# Fitting a nanobody to the strands and helix of a PqqD family protein

How can a binder cover an oily surface bordered by charges? The site on this target, a bacterial PqqD family protein, combines strands bearing aliphatic and aromatic side chains, a nearby helical stretch of leucine and methionine, and lysine and acidic residues. A partner must shield the nonpolar parts from water without stranding polar groups.

Target sequence: MKPETRLGPNTADVAAKVIDGEAIIMNLANGLYFSMDEVGSAVWEMVEAGFSLGEMSDRLQARYDADRETIAGDVNRIAQQLLDEGLVVETEADAPLNDGPGGDGGGGSYAAPTLNRYDDMADLLALDPPMPGLGALPE

Starting nanobody: QVQLVESGGGLVQAGDSLRLSCAASGRSSYLLYMGWFRQAPGKERERVASIDLLEVIIDYADSVKGRFTISRDNAKRTLYLQMNTLKPEDTAVYYCAALSMSRDPYWGQGTQVTVSS

This is the structural model for those sequences.
């Protein structure tokens, strides 16, 4: 994707919240849950604010101690993953909707963002829950 | 890990209301699904209601629809069940249950609800 590409949440089919620096996202069309931690949750907030991929990379570089090329590659990768899961759509906006999350921490330790995928948990609730002491749901 | 503690059970008359609470404590990952289950003497445990972390998927057993309302307060890590128009057949031990983001299940000890006619 190009640096000037802008993405927005797929609001027709997505519910999401950012809780304690983690983005929790549900694709309503298929019932799948996703999460992203620290850097990924900042990307999600910038997606909500309508930033371009290039603007996201600038904001992350100002906030974290990683080089621009590494950050831009990770932003491109995570943005493509969000598109592939139907969580975002490409928009035609010319500018951000708002100022987005703060970017001025400076020098923070960088970790590449990951999109964690979880099976449809409604199917798991249709199984007999484990009795106390069993630990895990049946697989 | 997570501990679930129910409260709010008791003895009431048919037609009364009760509100159950379930507090989650301990070091936590987020609880993706939470729910209420009940077990009457000599019967199998049944799901009463469930609610997801985003409060988008909310489900009820047919026997309680229109009478019971599940809710959660994520800031307080607390699950609620508002039980209106209680009937003797609602008499059971009510259990809070949860699934974490990593699919770890948790169960409370249960709270007794007794509805006399």

All structures and effects on binding described here were computed, and none has been tested experimentally. Each round made one swap in the parent, the best design up to that point. Numbering is sequential along each chain, with no antibody scheme applied.

## 1. Ser50 to Ile

Swapping Ser50 to Ile in CDR2 left the prediction about level. Serine had no steady contact, and isoleucine only grazed the target's Leu125, probably burying too little surface to matter. The parent stayed.

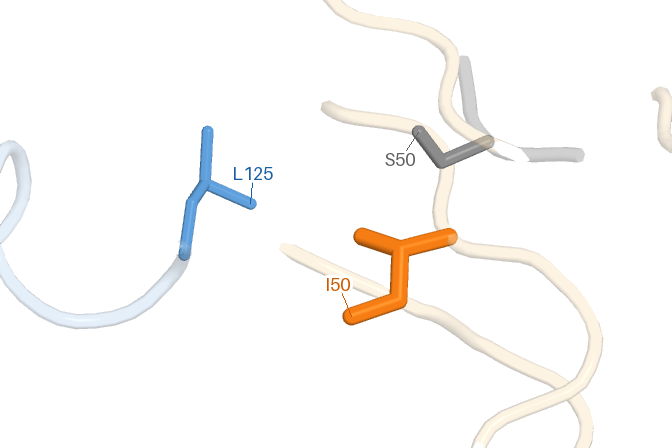
Ser50 to Ile beside target Leu125, with the old side chain gray, the new one orange and target residues blue. Dashes in these pictures mark polar contacts in a single prediction; the description keeps to bonds found in a majority of the models.

## 2. Glu55 to Gly

Glu55 to Gly, also in CDR2, came out behind in the prediction. Glutamate had formed a salt bridge with the target's Lys17, whereas glycine made no lasting contact. New packing of the binder's Trp107 against target Met131 apparently could not replace the charge pair.

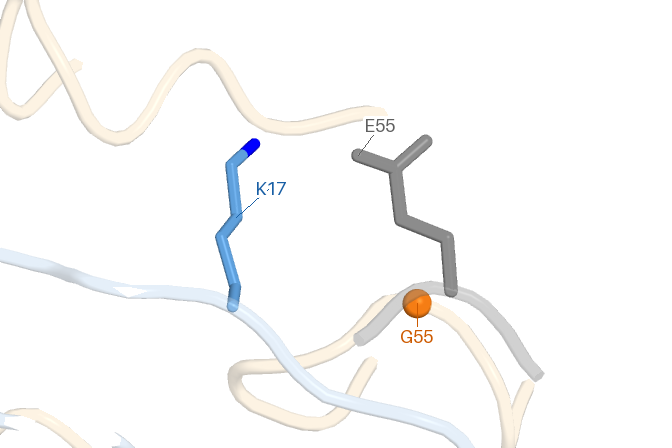
Glu55 to Gly with target Lys17.

## 3. Leu53 to Phe

The prediction hardly moved with Leu53 to Phe in CDR2, so leucine stayed. Both side chains lay against the target's Ile19 and Ile24. In a shifted pose, the backbone of binder residues 53 and 54 hydrogen-bonded to target Tyr33, and target Ile24 exchanged binder Leu54 for Met101 as a partner. Gains and losses may have cancelled.

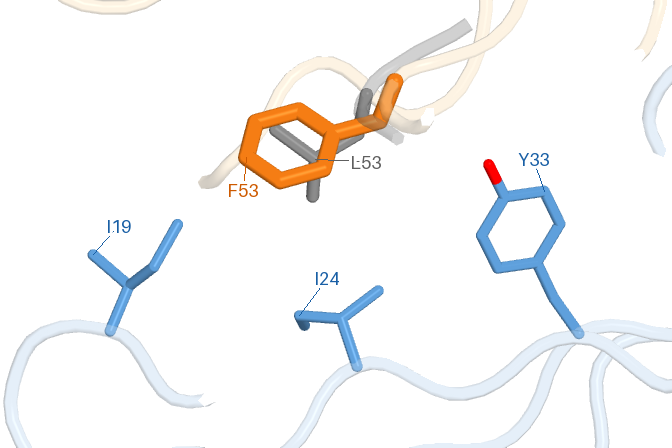
Leu53 to Phe with target Ile19, Ile24 and Tyr33.

## 4. Leu54 to Ser

With Leu54 to Ser in CDR2, the design fell far behind in the prediction. Leucine had nestled among the target's Ala15, Ala16, Lys17, Ile24, Met26 and Tyr33; with serine, the complex could not be modeled reliably. A small polar side chain presumably left this largely nonpolar pocket unfilled.

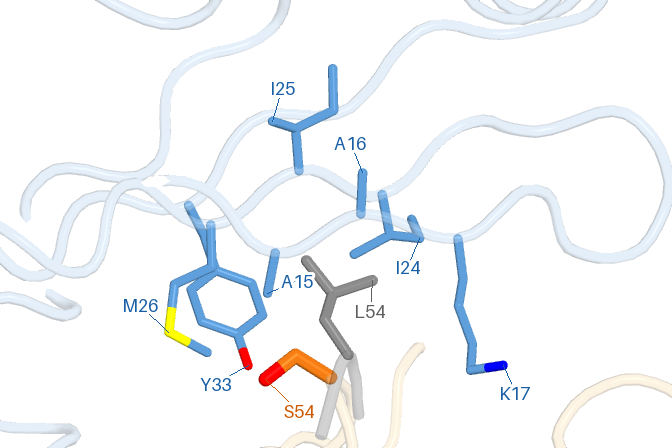
Leu54 to Ser among target Ala15, Ala16, Lys17, Ile24, Ile25, Met26 and Tyr33.

## 5. Leu54 to Thr

Leu54 to Thr also trailed the parent in the prediction. Of leucine's target partners, threonine kept only Ala15 and Met26, while the binder's Val56 picked up Ala15. Threonine's methyl group may offer some packing, but with less reach than leucine.

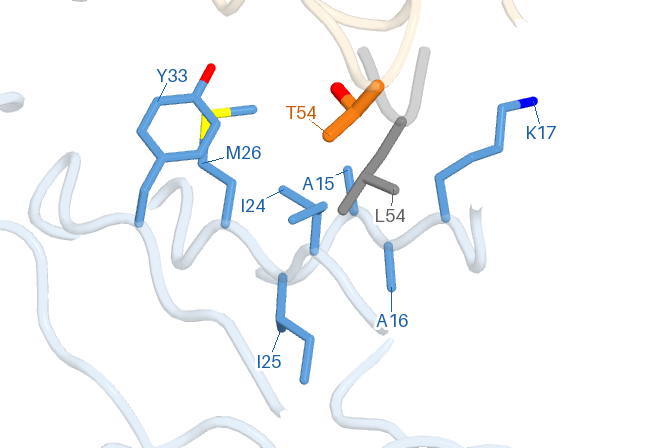
Leu54 to Thr in the pocket around target Ala15, Ile24, Met26 and Tyr33.

## 6. Ser100 to Ile

In CDR3, Ser100 to Ile came out behind in the prediction. Either residue merely brushed the target's Met121. The pose shifted and the binder's Tyr33 met the target's Tyr33, but these contacts do not explain the setback.

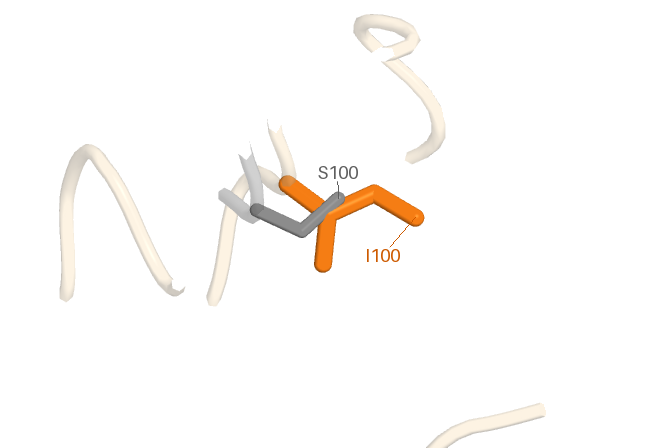
Ser100 to Ile, with no target residue near enough to draw.

## 7. Pro105 to Thr

Pro105 to Thr in CDR3 came out ahead in the prediction, and this design became the parent. Proline had scarcely reached the target's Ala136, while threonine rested against Pro130 in a target loop. That contact may have helped, as may releasing the backbone from proline's ring.

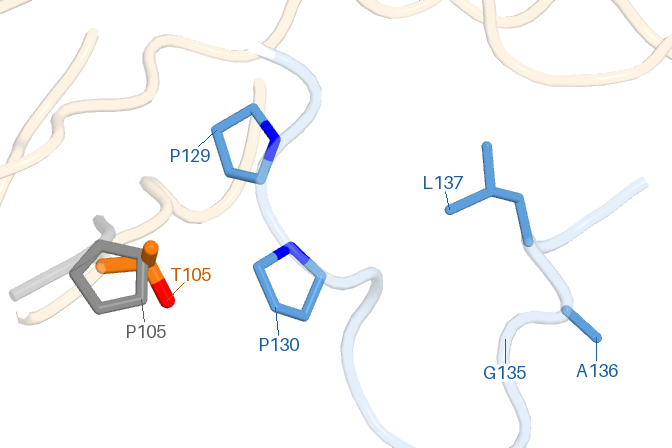
Pro105 to Thr near target Pro129, Pro130, Gly135, Ala136 and Leu137.

## 8. Leu32 to Pro

The prediction put Leu32 to Pro, in CDR1, behind the new parent. Leucine had spanned the target's Tyr33 and Met121, but proline kept only Met121. The pose moved, and binder Tyr30 lost its hydrogen bond to the backbone of target Ile19, suggesting that proline also disturbed the loop.

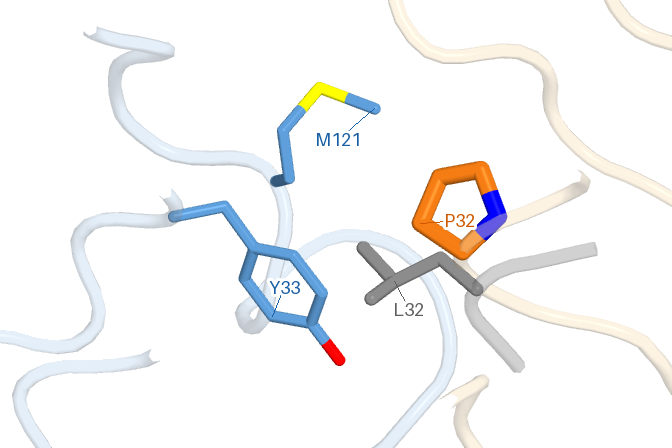
Leu32 to Pro with target Tyr33 and Met121.

## 9. Val56 to Trp

Val56 to Trp in CDR2 landed far behind in the prediction. Valine had touched the target's Ala15, and tryptophan added Met26 and Leu28. However, the pose shifted and binder Glu55 lost its salt bridge to target Lys17. Binder Tyr30 and Arg103 traded packing for new hydrogen bonds. The bulky ring probably won its contacts by displacing a better arrangement.

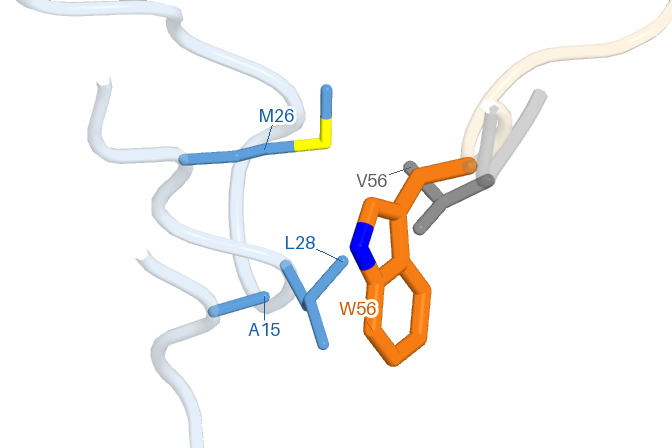
Val56 to Trp with target Ala15, Met26 and Leu28.

## 10. Met101 to Phe

Swapping Met101 to Phe in CDR3 moved the design ahead in the prediction, and it was carried forward with Thr105. Methionine had leaned on the target's Tyr118 alone. With a shift in pose, phenylalanine also reached target Ile24 and Tyr33. A flat, nonpolar ring seems well suited to this group of aromatic and aliphatic side chains.

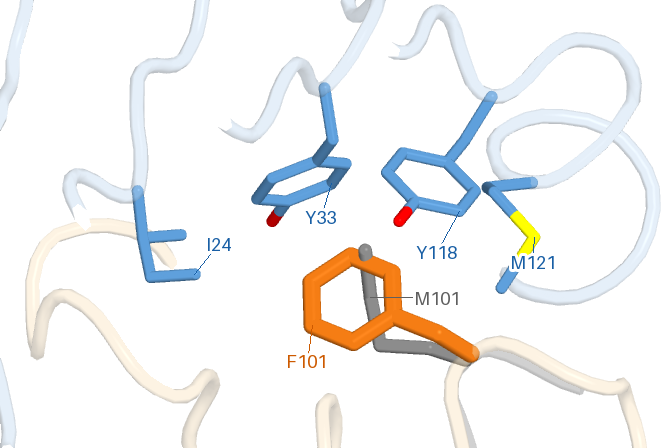
Met101 to Phe with target Ile24, Tyr33, Tyr118 and Met121.

## 11. Asp52 to His

Asp52 to His in CDR2 fell behind in the prediction. Histidine kept aspartate's hydrogen bond to the target's Tyr33 and added packing against it, but the pose changed. Binder Leu32 moved from target Met121 to Leu124, binder Tyr33 left target Leu125 for Pro130 and Met131, and binder Phe37 lost target Pro129. The larger ring may have unsettled the fit against the helix.

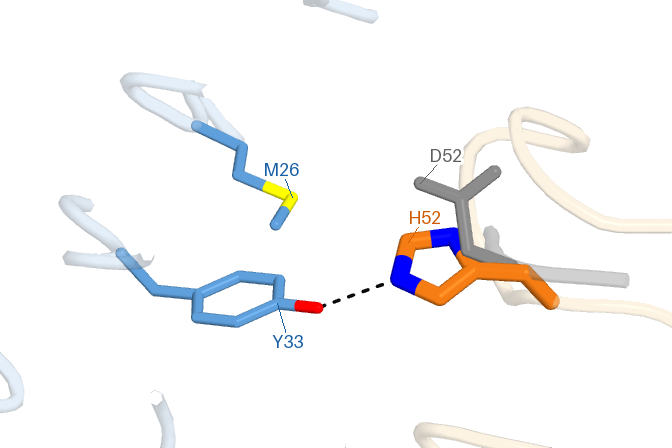
Asp52 to His with target Met26 and Tyr33.

## 12. Thr105 to Asn

Thr105 to Asn drew roughly even in the prediction, so threonine remained. The pose shifted, and neither residue held a steady target contact, threonine having lost target Pro130 in the current parent. This hints that the earlier gain owed more to removing proline than to a particular contact.

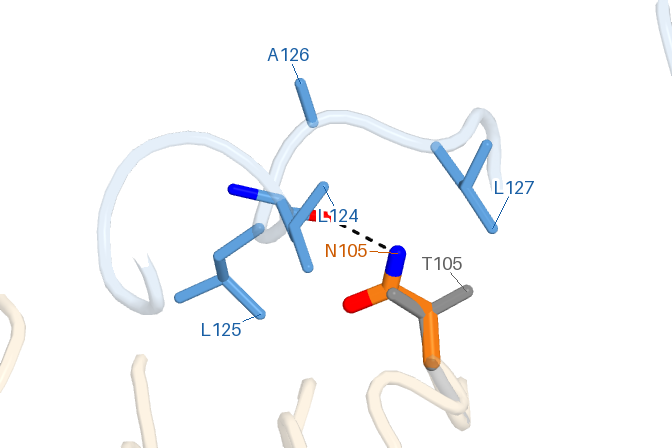
Thr105 to Asn near target Leu124, Leu125, Ala126 and Leu127, with the old binder laid onto the new pose.

## 13. Phe101 to Tyr

Phe101 to Tyr came out far behind in the prediction. In an altered pose, tyrosine kept the target's Ile24 and Tyr118 but lost its Tyr33. The only chemical addition was a hydroxyl, which may have lacked room or a hydrogen-bonding partner here.

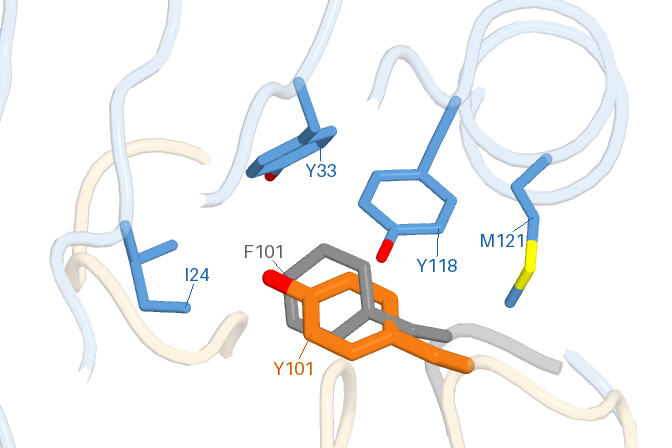
Phe101 to Tyr with target Ile24, Tyr33, Tyr118 and Met121.

## 14. Leu32 to Phe

The parent stayed ahead of Leu32 to Phe in the prediction. Phenylalanine retained leucine's contacts with the target's Tyr33 and Met121 and added Leu124, yet the pose shifted. Together with the proline result, this suggests that leucine's size and shape suited the space better.

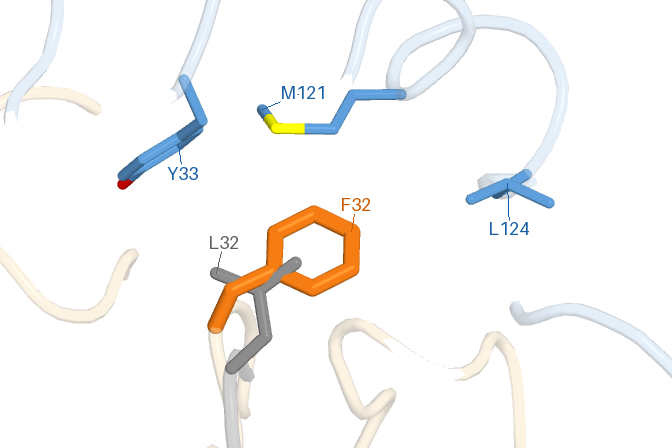
Leu32 to Phe with target Tyr33, Met121 and Leu124.

## 15. Phe101 to Leu

Phe101 to Leu lost ground in the prediction. Like methionine, leucine reached only the target's Tyr118, giving up Ile24 and Tyr33. As the pose moved, binder Tyr30 lost a hydrogen bond to target Glu22, and binder Trp107 left target Pro132. Being nonpolar was apparently not enough without the ring's breadth.

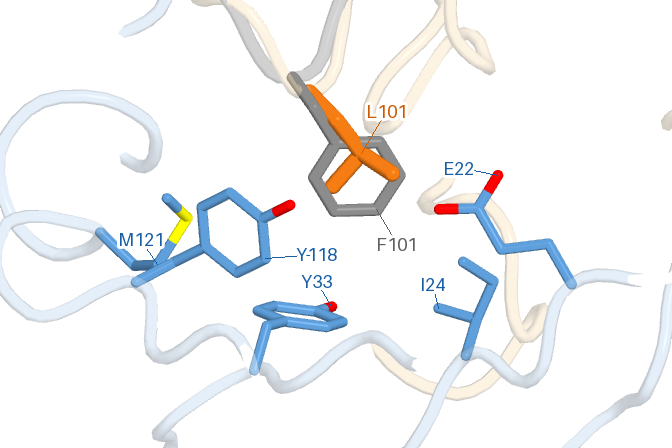
Phe101 to Leu with target Glu22, Ile24, Tyr33, Tyr118 and Met121.

## 16. Leu53 to Ile

Leu53 to Ile came out ahead in the prediction and gave the next parent. Isoleucine kept the target's Ile19 and Ile24, and neighboring binder Leu54 gained target Ile25. Binder Tyr30 lost its hydrogen bond to target Glu22, and binder Arg103 its salt bridge to target Asp120. Branching nearer the backbone may have seated Leu54 better, though the contacts leave the cause uncertain.

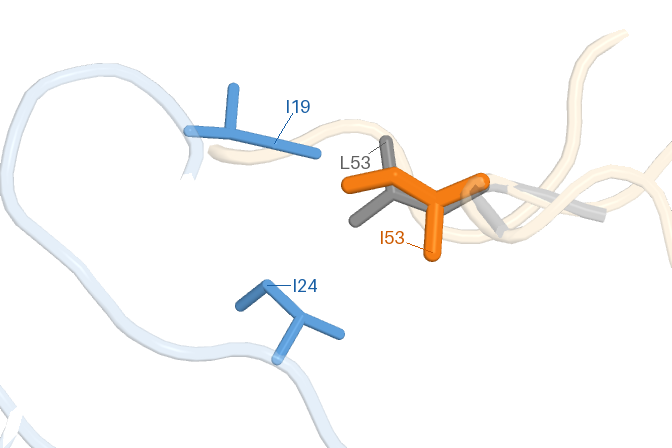
Leu53 to Ile with target Ile19 and Ile24.

## 17. Leu54 to Trp

Leu54 to Trp dropped far behind in the prediction and was not kept. Leucine had filled the target pocket running from Ala15 to Tyr33, whereas tryptophan yielded no trustworthy model of the complex. Since smaller polar residues also fared worse, the pocket probably selects for both size and nonpolar character.

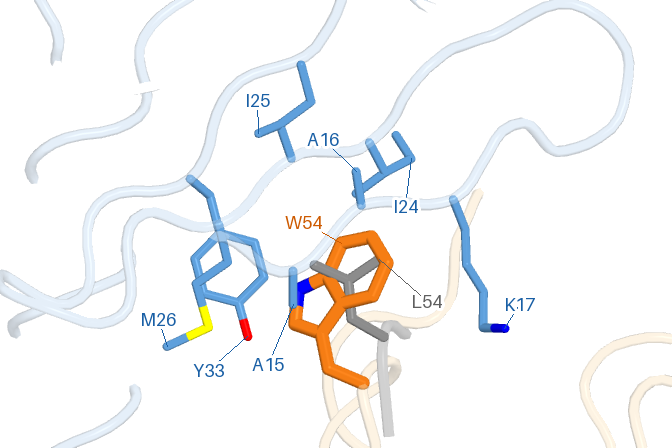
Leu54 to Trp among target Ala15, Ala16, Lys17, Ile24, Ile25, Met26 and Tyr33.

## What this target wants from a binder

The best design combined Leu53 to Ile, Met101 to Phe and Pro105 to Thr. It came out far ahead of the starting nanobody in the prediction, with a confidently modeled interface.

Final nanobody: QVQLVESGGGLVQAGDSLRLSCAASGRSSYLLYMGWFRQAPGKERERVASIDILEVIIDYADSVKGRFTISRDNAKRTLYLQMNTLKPEDTAVYYCAALSFSRDTYWGQGTQVTVSS

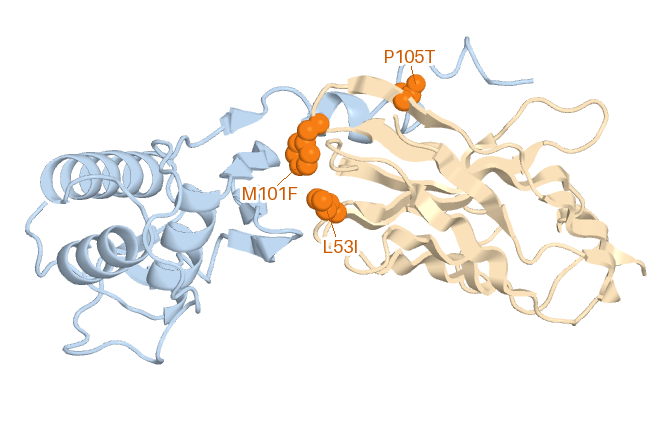
The final complex, with the target pale blue, the binder pale orange and side chains that differ from the start as orange spheres.

The predictions favor closely fitted nonpolar side chains on the target's strands: binder Leu54 in the pocket around Ala15, Ile24 and Met26, binder Ile53 against Ile19 and Ile24, and binder Phe101 across Ile24, Tyr33 and Tyr118. Binder Leu32 links the target's Tyr33 to its helical Met121.

Around this core, they favor an acidic binder Glu55 facing target Lys17, a compact Asp52 hydrogen-bonded to target Tyr33, and a modest Val56. Binder position 105 suited a small polar residue. Binder Tyr30, Tyr33, Ile57, Asn74, Arg77 and Arg103 also touched the target but were never varied.

The predictions argue against small polar residues at binder position 54, tryptophan at 54 or 56, tyrosine or leucine at 101, proline at 32 or 105, and isoleucine at 100. Larger rings at 32, 52 and 56 all added contacts yet came out behind, so preserving the overall fit appears to matter more than touching more of the target.